Mutating a nanobody against a Knr4/Smi1-like domain

A phenylalanine on a helix otherwise crowded with glutamates marked the binding site on this target, a Knr4/Smi1-like domain-containing protein. Beside the helix lay a short loop and hydrophobic side chains from neighbouring strands. All structures and binding changes described here were computational predictions, not observations.

Target sequence: MNYSQVEQFIKENVEDDDFTGRISIEKINEIQESLNVKLPESYKWFLKNYGAGGIYGVDILGHGKVSPRVVTVTENYRNHYGLIDGIVVIEYVDEFSYCLDTNKMEGGECPVILWENQEDYGRTVADNFLYFFMEELEESKENWEEDEDWEDEE

Starting nanobody: QVQLVESGGSLVQPGGSLRLSCAASGRTSALRAMGWFRQAPGKEREFVAAIRLRGSSTNYADSAKGRFTLSRDNTKNTVYLQMNSLKPDDTAVYYCAARILFSAEYAEEIFTYWGQGTQVTVSS

Computed backbone of the complex, before any changes:
């Protein structure tokens, strides 16, 4: 999996306002300082190029047009839901969240985990953010197209 | 934690049909795929069929294509394996499996949760 494949997927499928837009290295450094973590290279690439958002109902936390929601959501989870230091919330999906486990950084990347509550440390769902992001986009597109096909059969 | 409970295994004659079911309970909302593996006596456990729980993509082993159909209920908590035209070679313990890992593969190593299995015996 490489960045060009993901960039091409996004280019072919993106609509206005799907992403909040590029952010500066300084803002990325501010995120890392606020959370006291080193972010994986692939998630920093996402922030630098897209800010926050997604396609087909995928909604990756990052830096909004005004505020860094990845920081505010992660801090809220640390303060109120028992999230341990080093874990960064990158997507909230109703009953659970996907997070970066920066405590397991290797070669500039870390796993993505599923986190539900204080009793679970989390289980790995992808080896790194880039693979997680591309797979989630592809699966969500397939799900989106299934719904459209359903409607067309009338 | 996710628990998987299989049912429907039985003794049938060659050419017969069976429907296996697998009910998932617990923290099921994060499951990405569910499916079936089987293990015949003295053999390694092998992939039979799986369905992606987001989208509707199914995948079948060559030995199952055309004879077995995998489906799920609307709640996505139960999957079914309809097995038709059964042969003695289909005799095995059938295991339900589920995963949370993002992957395009169906190797048993990537499946996180397993049922205890249900016996299917095809004998005249």
């Amino acid at each position: 999996m490489n960045y060009s494949q993901v960039e091409q997927f996004i280019k072919e499928n993106v609509e206005d306002d799907d992403f909040t837009g590029r952010i500066s290295i300084e803002k990325i450094n501010e995120i890392q300082e606020s959370l006291n973590v080193k972010l994986p290279e692939s998630y920093k690439w996402f922030l630098k190029n897209y800010g926050a958002g997604g396609i087909y109902g995928v909604d990756i936390l990052g830096h909004g047009k005004v505020s860094p929601r990845v920081v505010t959501v992660t801090e809220n989870y640390r303060n109120h839901y028992g999230l341990i230091d080093g874990i960064v919330v990158i997507e909230y999906v109703d009953e659970f969240s996907y997070c970066l486990d920066t405590n397991k950084m290797e070669g500039g990347e870390c796993p993505v985990i599923l986190w539900e509550n204080q009793e679970d440390y989390g289980r790995t769902v992808a080896d790194n953010f880039l693979y997680f992001f591309m797979e989630e986009l592809e699966e969500s597109k397939e799900n989106w197209e299934e719904d459209e096909d359903w409607e067309d059969e009338e | 934690q996710v628990q998987l409970v299989e049912s429907g295994g039985s003794l049938v004659q060659p050419g017969g049909s069976l429907r296996l079911s697998c009910a998932a309970s617990g923290r099921t909302s994060a499951l990405r795929a569910m499916g079936w593996f089987r293990q015949a006596p003295g053999k390694e456990r092998e992939f039979v069929a799986a369905i992606r729980l987001r989208g509707s993509s199914t995948n079948y082993a060559d030995s199952a294509k055309g004879r077995f159909t995998l489906s799920r209920d609307n709640t996505k908590n139960t999957v079914y394996l309809q097995m038709n035209s059964l042969k003695p070679d289909d005799t095995a313990v059938y295991y339900c499996a589920a995963r949370i890992l993002f992957s395009a593969e169906y190797a048993e190593e990537i499946f996180t949760y397993w049922g205890q299995g249900t016996q299917v015996t095809v004998s005249s």

Residues were numbered sequentially along each chain, not by an antibody scheme. At the start, the binder's CDR3 set Phe102 against the target's Phe132 and formed a backbone hydrogen bond with Val125 in the target loop. From CDR1 and CDR2, Arg32 and Arg52 paired with the target's Glu139. Each candidate was made from, and compared with, the best design so far, called the template.

The first candidate was Leu101Ser/Phe102Leu in CDR3. Leu101 had rested on the target's Val125, while Phe102 had lain among Tyr98, Val125, Phe132, Glu135 and Glu136. According to the prediction, the pair made the binder better at holding the target, and it became the template. Ser101 only grazed the loop. Leu102 kept the backbone bond to Val125, packed against Val125, Phe132 and Glu135, and added a hydrogen bond to Tyr131 involving backbone. Elsewhere, the binder's Arg32 and Arg54 gained salt bridges to Glu136, and Ile100 reached Leu114. The smaller residues may have let the binder settle closer, though neither was tested alone.

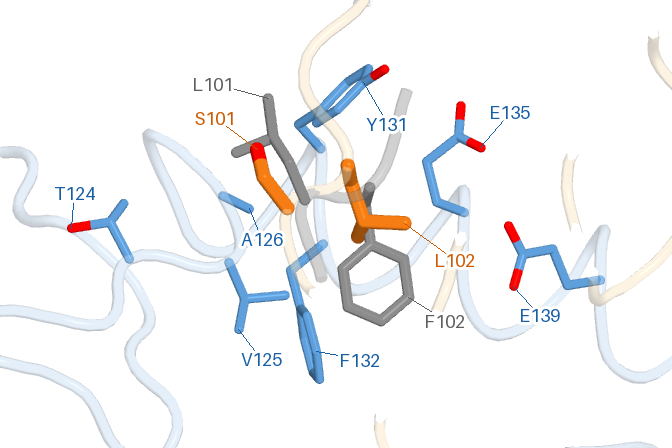
Leu101Ser/Phe102Leu near the target's Val125, Tyr131, Phe132 and Glu135, with old side chains in gray, new ones in orange and target residues in blue. Throughout, dashed lines are the polar contacts of just the one model drawn; the text goes by what most predictions agree on, which may be fewer bonds.

Ser29Thr/Ser56Ile changed a CDR1 serine that hydrogen bonded to the target's Glu95 and a CDR2 serine that brushed Glu142. The modelled variant seemed to bind about as strongly as the template, which was retained. Thr29 preserved the hydroxyl and its bond, Ile56 made a backbone hydrogen bond with Glu142, and the binder's Ile100 lost touch with Leu114. The extra bulk apparently found little to fill.

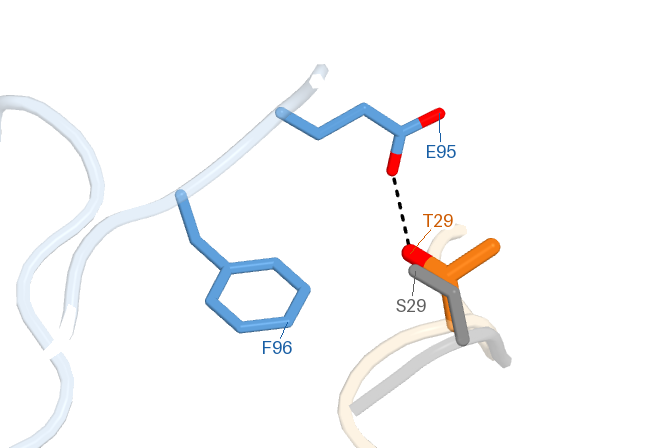
Ser29Thr beside the target's Glu95 and Phe96.

Ser103Arg replaced a CDR3 residue that had only skimmed the target's Val125. It was expected to leave binding as it was, and was not kept. The arginine came near Asp127 and Tyr131 without engaging either firmly. In CDR1, Arg27 gained a salt bridge to the target's Glu95 as Ser29 lost its bond there, perhaps an even trade.

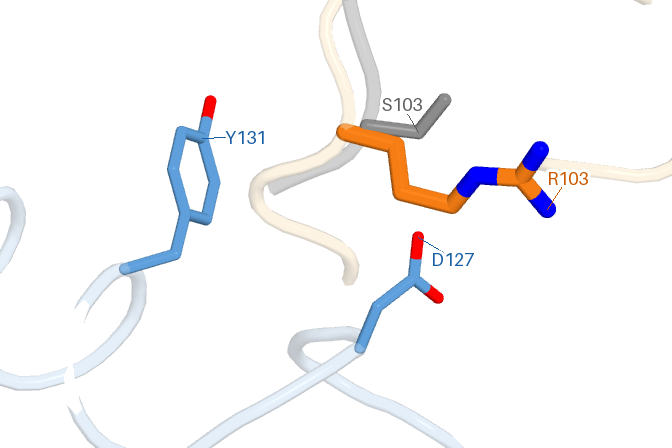
Ser103Arg with the target's Asp127 and Tyr131.

Arg52Ser/Gly55Arg moved a positive charge along CDR2. Arg52 had formed salt bridges with the target's Glu135 and Glu139, and Gly55 had sat loosely by Glu142, Asn143 and Glu146. With both mutations present, predicted binding appeared diminished, and the template stood. The model could not place the variant reliably. Net charge was unchanged, suggesting that the arginine's position mattered, although losing a flexible glycine could also have disturbed the loop.

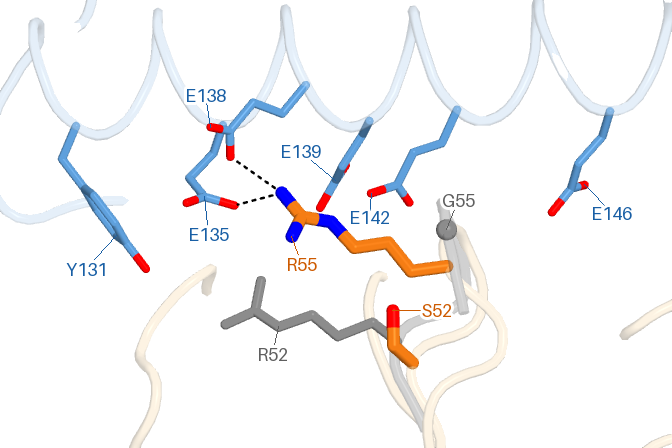
Arg52Ser/Gly55Arg along the target's Glu135, Glu139, Glu142 and Glu146.

Ile100Thr/Tyr113Arg altered both ends of CDR3. Ile100 had packed against the target's Leu114 and Arg123, and Tyr113 had lightly touched the same arginine. Predicted affinity fell sharply relative to the template, and the pair was dropped. No dependable pose emerged. Threonine would have brought a hydroxyl to a greasy contact, and Arg113 a positive charge close to Arg123, so either could have been responsible.

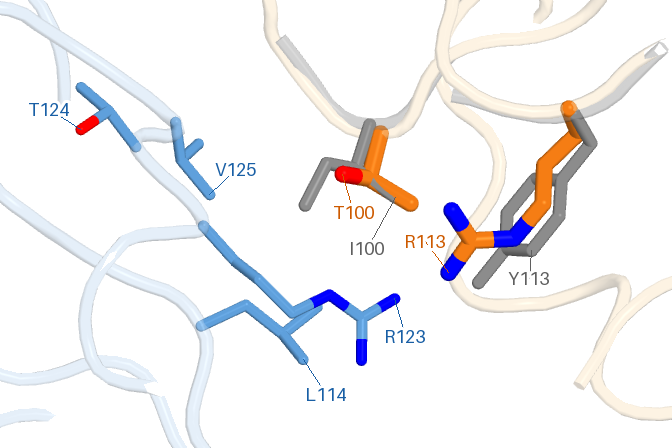
Ile100Thr/Tyr113Arg, laid onto the earlier design's pose, near the target's Leu114 and Arg123.

Ile100Val trimmed one carbon from the side chain lying on the target's Leu114 and Arg123. By the prediction, it made the binder no better or worse at holding the target, so isoleucine stayed. Valine kept the Leu114 contact and gave up Arg123, suggesting that a branched hydrophobic group reaching the leucine was enough.

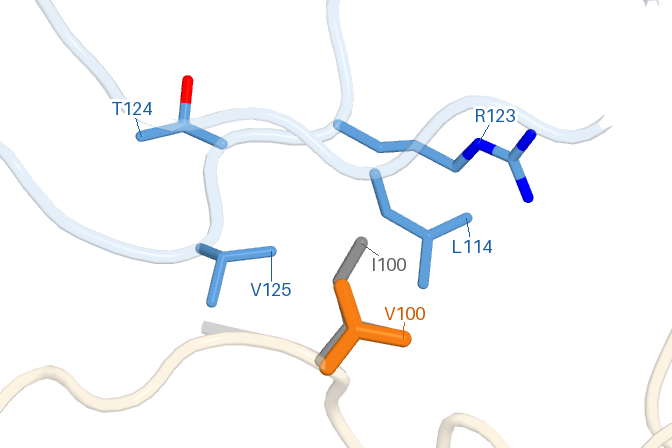
Ile100Val with the target's Leu114 and Arg123.

Ser57Arg/Ala104Pro changed a CDR2 residue and a CDR3 residue, neither of which had any lasting contact with the target. This variant seemed, in the model, to bind more strongly, and it became the template. Arg57 formed salt bridges with Glu135, Glu138 and Glu142, which lined up along successive turns of the target helix and suited a long, positive side chain. Pro104 packed on the ring of Tyr131 and may also have stiffened CDR3. Their separate contributions remained unknown.

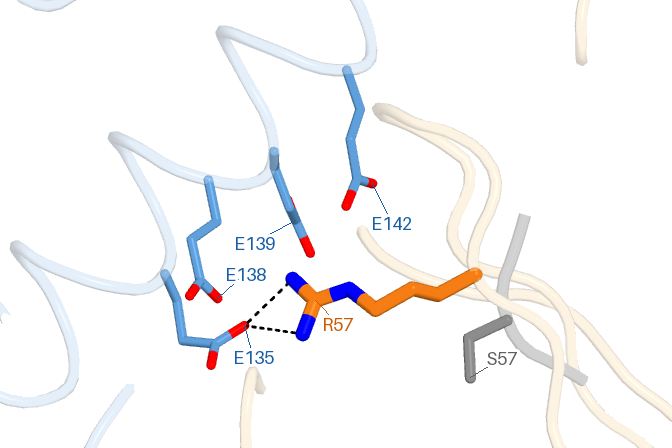
Ser57Arg facing the target's Glu135, Glu138, Glu139 and Glu142.

Thr112Glu changed a CDR3 residue that had touched the target's Arg123 in the starting design but no longer did so steadily. The mutation was expected to improve binding and was carried into the template. Glu112 formed a salt bridge with Arg123. As a single mutation, it gave good reason to infer that this basic spot on an otherwise acidic site rewarded a negative partner.

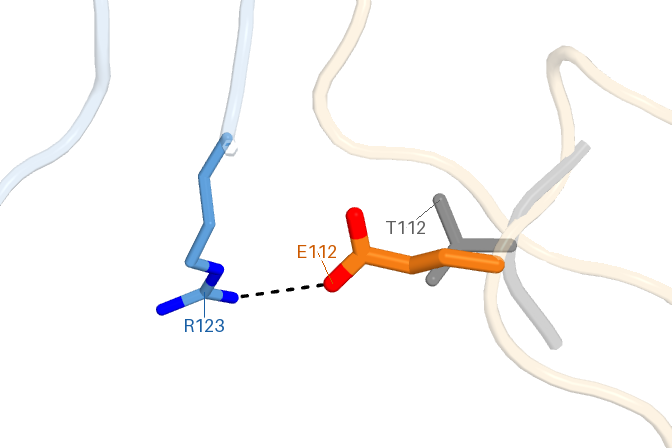
Thr112Glu opposite the target's Arg123.

Ile100Val was then tried on this template, where the isoleucine still lay against the target's Leu114 and Arg123. In its presence, computed binding appeared unaffected, and it was set aside. Valine again held only Leu114, while the binder's Arg57 gained packing against Glu142 and Arg27 lost its salt bridge to Glu116. The position evidently tolerated either aliphatic residue.

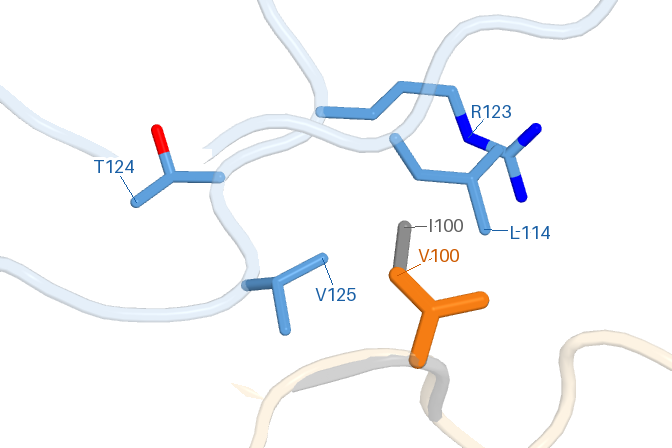
Ile100Val among the target's Leu114, Arg123 and Val125.

Ser56Arg/Ser103Arg replaced serines at the margins of the interface, the former just reaching the target's Glu142 and the latter Val125 and Tyr131. Predicted affinity was maintained, and the template did not change. Arg56 packed against and paired with Glu146, and Arg103 paired with Asp127. Exposed salt bridges like these may barely repay the cost of shedding water and immobilising a long side chain.

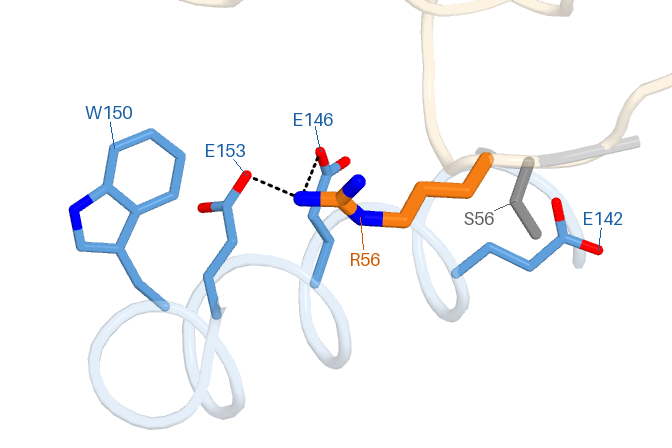
Ser56Arg near the target's Glu142, Glu146 and Trp150.

Ser103Arg alone followed, removing the same light contacts with the target's Val125 and Tyr131. According to the prediction, the binder held the target no better or worse, and serine was retained. The salt bridge to Asp127 formed again, so its lack of benefit in the previous pair had probably not been due to masking by Arg56.

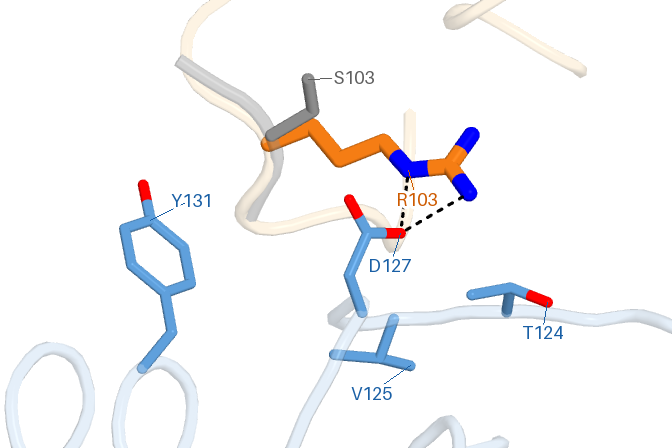
Ser103Arg beside the target's Val125, Asp127 and Tyr131.

Ala30Pro/Arg32Asn altered CDR1. Ala30 had rested on the target's Phe96, while Arg32 had hydrogen bonded to Tyr98 and formed salt bridges with Glu136 and Glu139. The modelled variant seemed to bind far less strongly than the template and was discarded. Pro30 packed on Phe96 and Leu114, but the short, neutral Asn32 hardly reached Tyr98 or Glu139. The binder's framework Arg72 also lost its salt bridge to Glu146, and Leu102 its packing on Glu135, hinting at a wider loosening along the helix.

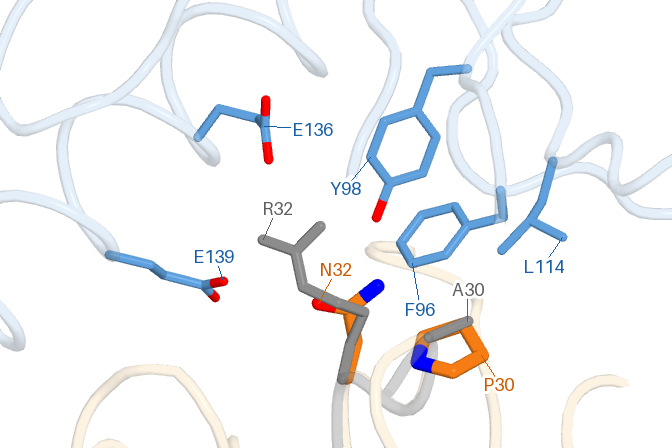
Ala30Pro/Arg32Asn with the target's Phe96, Tyr98, Leu114, Glu136 and Glu139.

Ala30Pro was next made by itself, replacing the methyl group that touched the target's Phe96. It was expected to leave binding unchanged, and alanine stayed. Proline again covered Phe96 and Leu114. Since it was tolerated alone, the preceding loss most likely came from Arg32Asn.

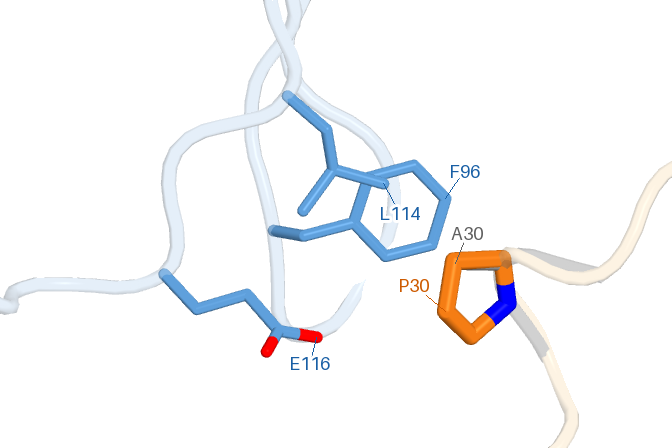
Ala30Pro against the target's Phe96 and Leu114.

Arg27Asp/Arg32Ile replaced both CDR1 arginines. Arg27 had lain against the target's Glu95 and paired with Glu116, and Arg32 had engaged Tyr98, Glu136 and Glu139. With these mutations, predicted binding appeared greatly diminished, and the template was kept. The variant had no trustworthy placement. Aspartate would have faced acidic neighbours, and isoleucine could offer the glutamates neither charge nor hydrogen bonds. The result agreed with a need for Arg32, without isolating it.

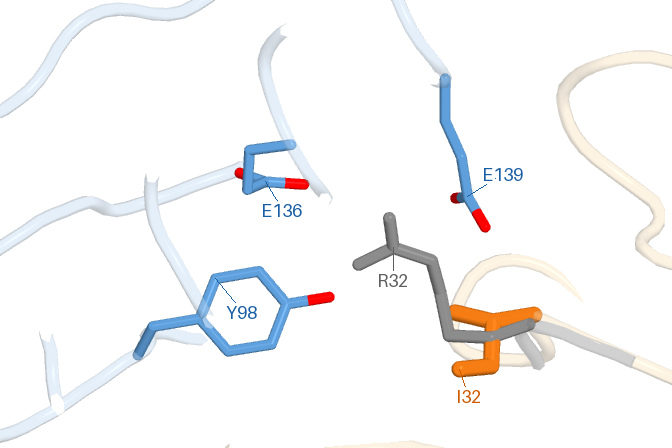
Arg32Ile, laid onto the earlier design's pose, near the target's Tyr98, Glu136 and Glu139.

Ser29Asp/Ser56Ala changed serines that by now made only glancing contacts, Ser29 with the target's Glu95 and Phe96, and Ser56 with Glu142. Computed affinity decreased relative to the template, and the pair was not adopted. Asp29 packed on Phe96, and Ala56 made a backbone hydrogen bond with Glu142. These contacts did not explain the decline, though added negative charge near an acidic surface was a plausible cause.

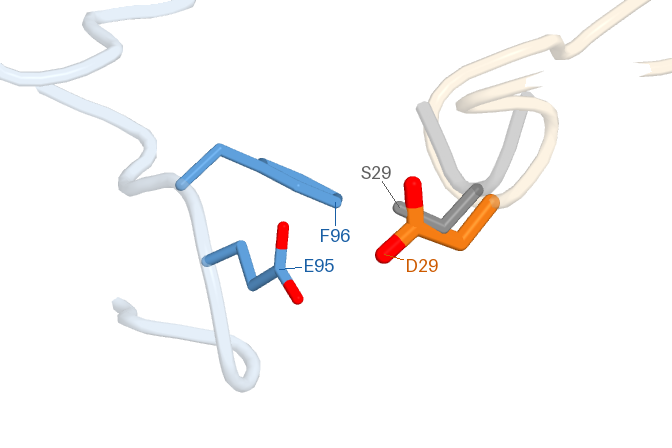
Ser29Asp next to the target's Glu95 and Phe96.

Leu102Asn replaced the CDR3 residue that packed on the target's Val125, Phe132 and Glu135 and hydrogen bonded with Val125 and Tyr131. The prediction was that it made the binder far worse at holding the target, so leucine stayed. The model found no convincing pose. Asparagine is close to leucine in size and shape, so the likely problem was putting a polar amide into a largely hydrophobic recess.

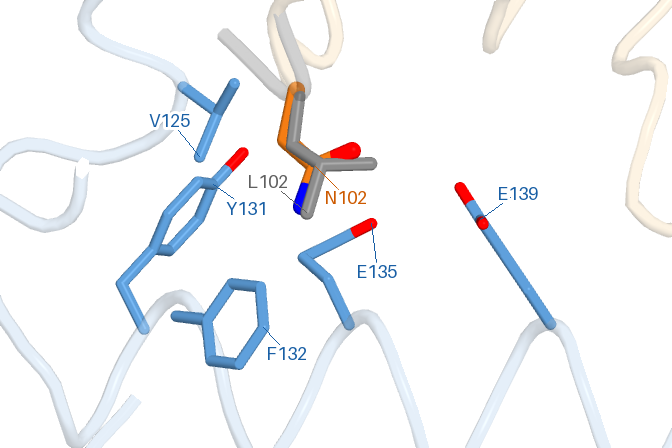
Leu102Asn among the target's Val125, Tyr131, Phe132 and Glu135.

Ser29Asp/Leu102Val combined changes to the serine skimming the target's Glu95 and Phe96 and the leucine seated against Val125, Phe132 and Glu135. In the model, this variant seemed to bind far less strongly, and it was dropped. Asp29 sat close to the like-charged Glu95. Val102 kept the hydrogen bonds and packed on Val125, Ala126, Tyr131 and Glu135, but no longer on Phe132. The binder's Ser101 gained a bond to the Val125 backbone, while Arg57 lost its salt bridge to Glu142 and Arg72 its bridge to Glu146. Charge repulsion and too short a side chain at 102 may both have contributed.

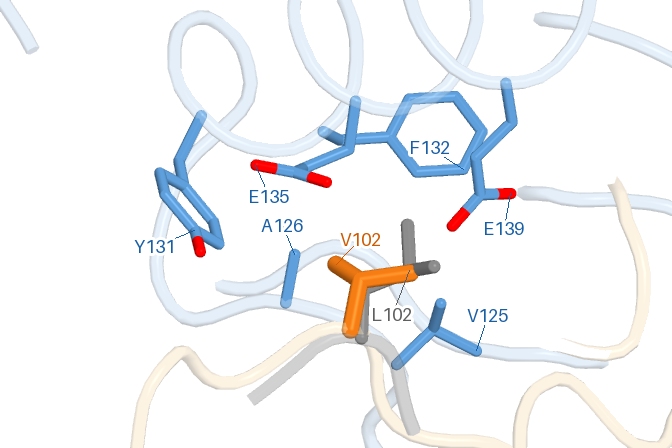
Leu102Val with the target's Val125, Ala126, Tyr131 and Phe132.

The best design overall carried Ser57Arg/Leu101Ser/Phe102Leu/Ala104Pro/Thr112Glu. It was predicted to bind far better than the starting nanobody, and its interface was modelled with confidence.

Final nanobody: QVQLVESGGSLVQPGGSLRLSCAASGRTSALRAMGWFRQAPGKEREFVAAIRLRGSRTNYADSAKGRFTLSRDNTKNTVYLQMNSLKPDDTAVYYCAARISLSPEYAEEIFEYWGQGTQVTVSS

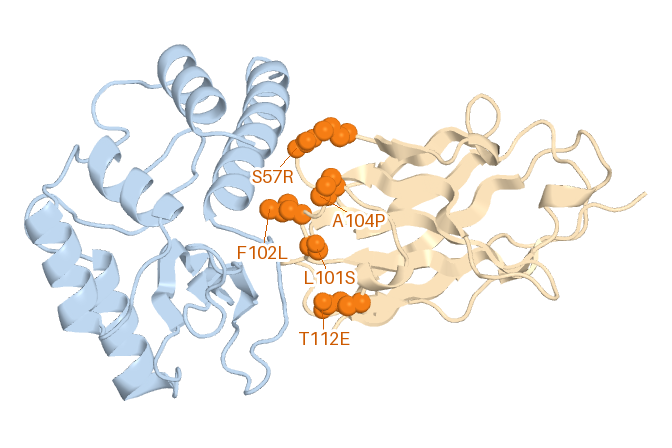
The whole final complex, with the target in pale blue, the binder in pale orange and the side chains that differed from the start as orange spheres.

The predictions favoured a hydrophobic CDR3 anchor flanked by well-placed charges. Binder position 102 was best served by leucine, nonpolar and long enough to reach the target's Phe132 while its backbone paired with Val125. Position 100 took isoleucine or valine against Leu114, and position 30 alanine or proline against Phe96. Arginines at 32, 52 and 57 met the helix glutamates from Glu135 to Glu142, supported by Arg54 on Glu136, Arg72 on Glu146 and Arg27 on Glu116. Pro104, introduced together with Arg57, covered Tyr131. The target's Arg123 called for the opposite charge, supplied by Glu112, with Tyr113 hydrogen bonding alongside.

The predictions argued most clearly against a polar residue at binder position 102 and against giving up Arg32. On the evidence of paired mutations only, they also disfavoured removing Arg52, shortening 102 to valine, placing acids at 27 or 29, and combining a polar residue at 100 with a positive one at 113. Extra arginines at the rim, at 56 and 103, formed salt bridges but brought no predicted gain.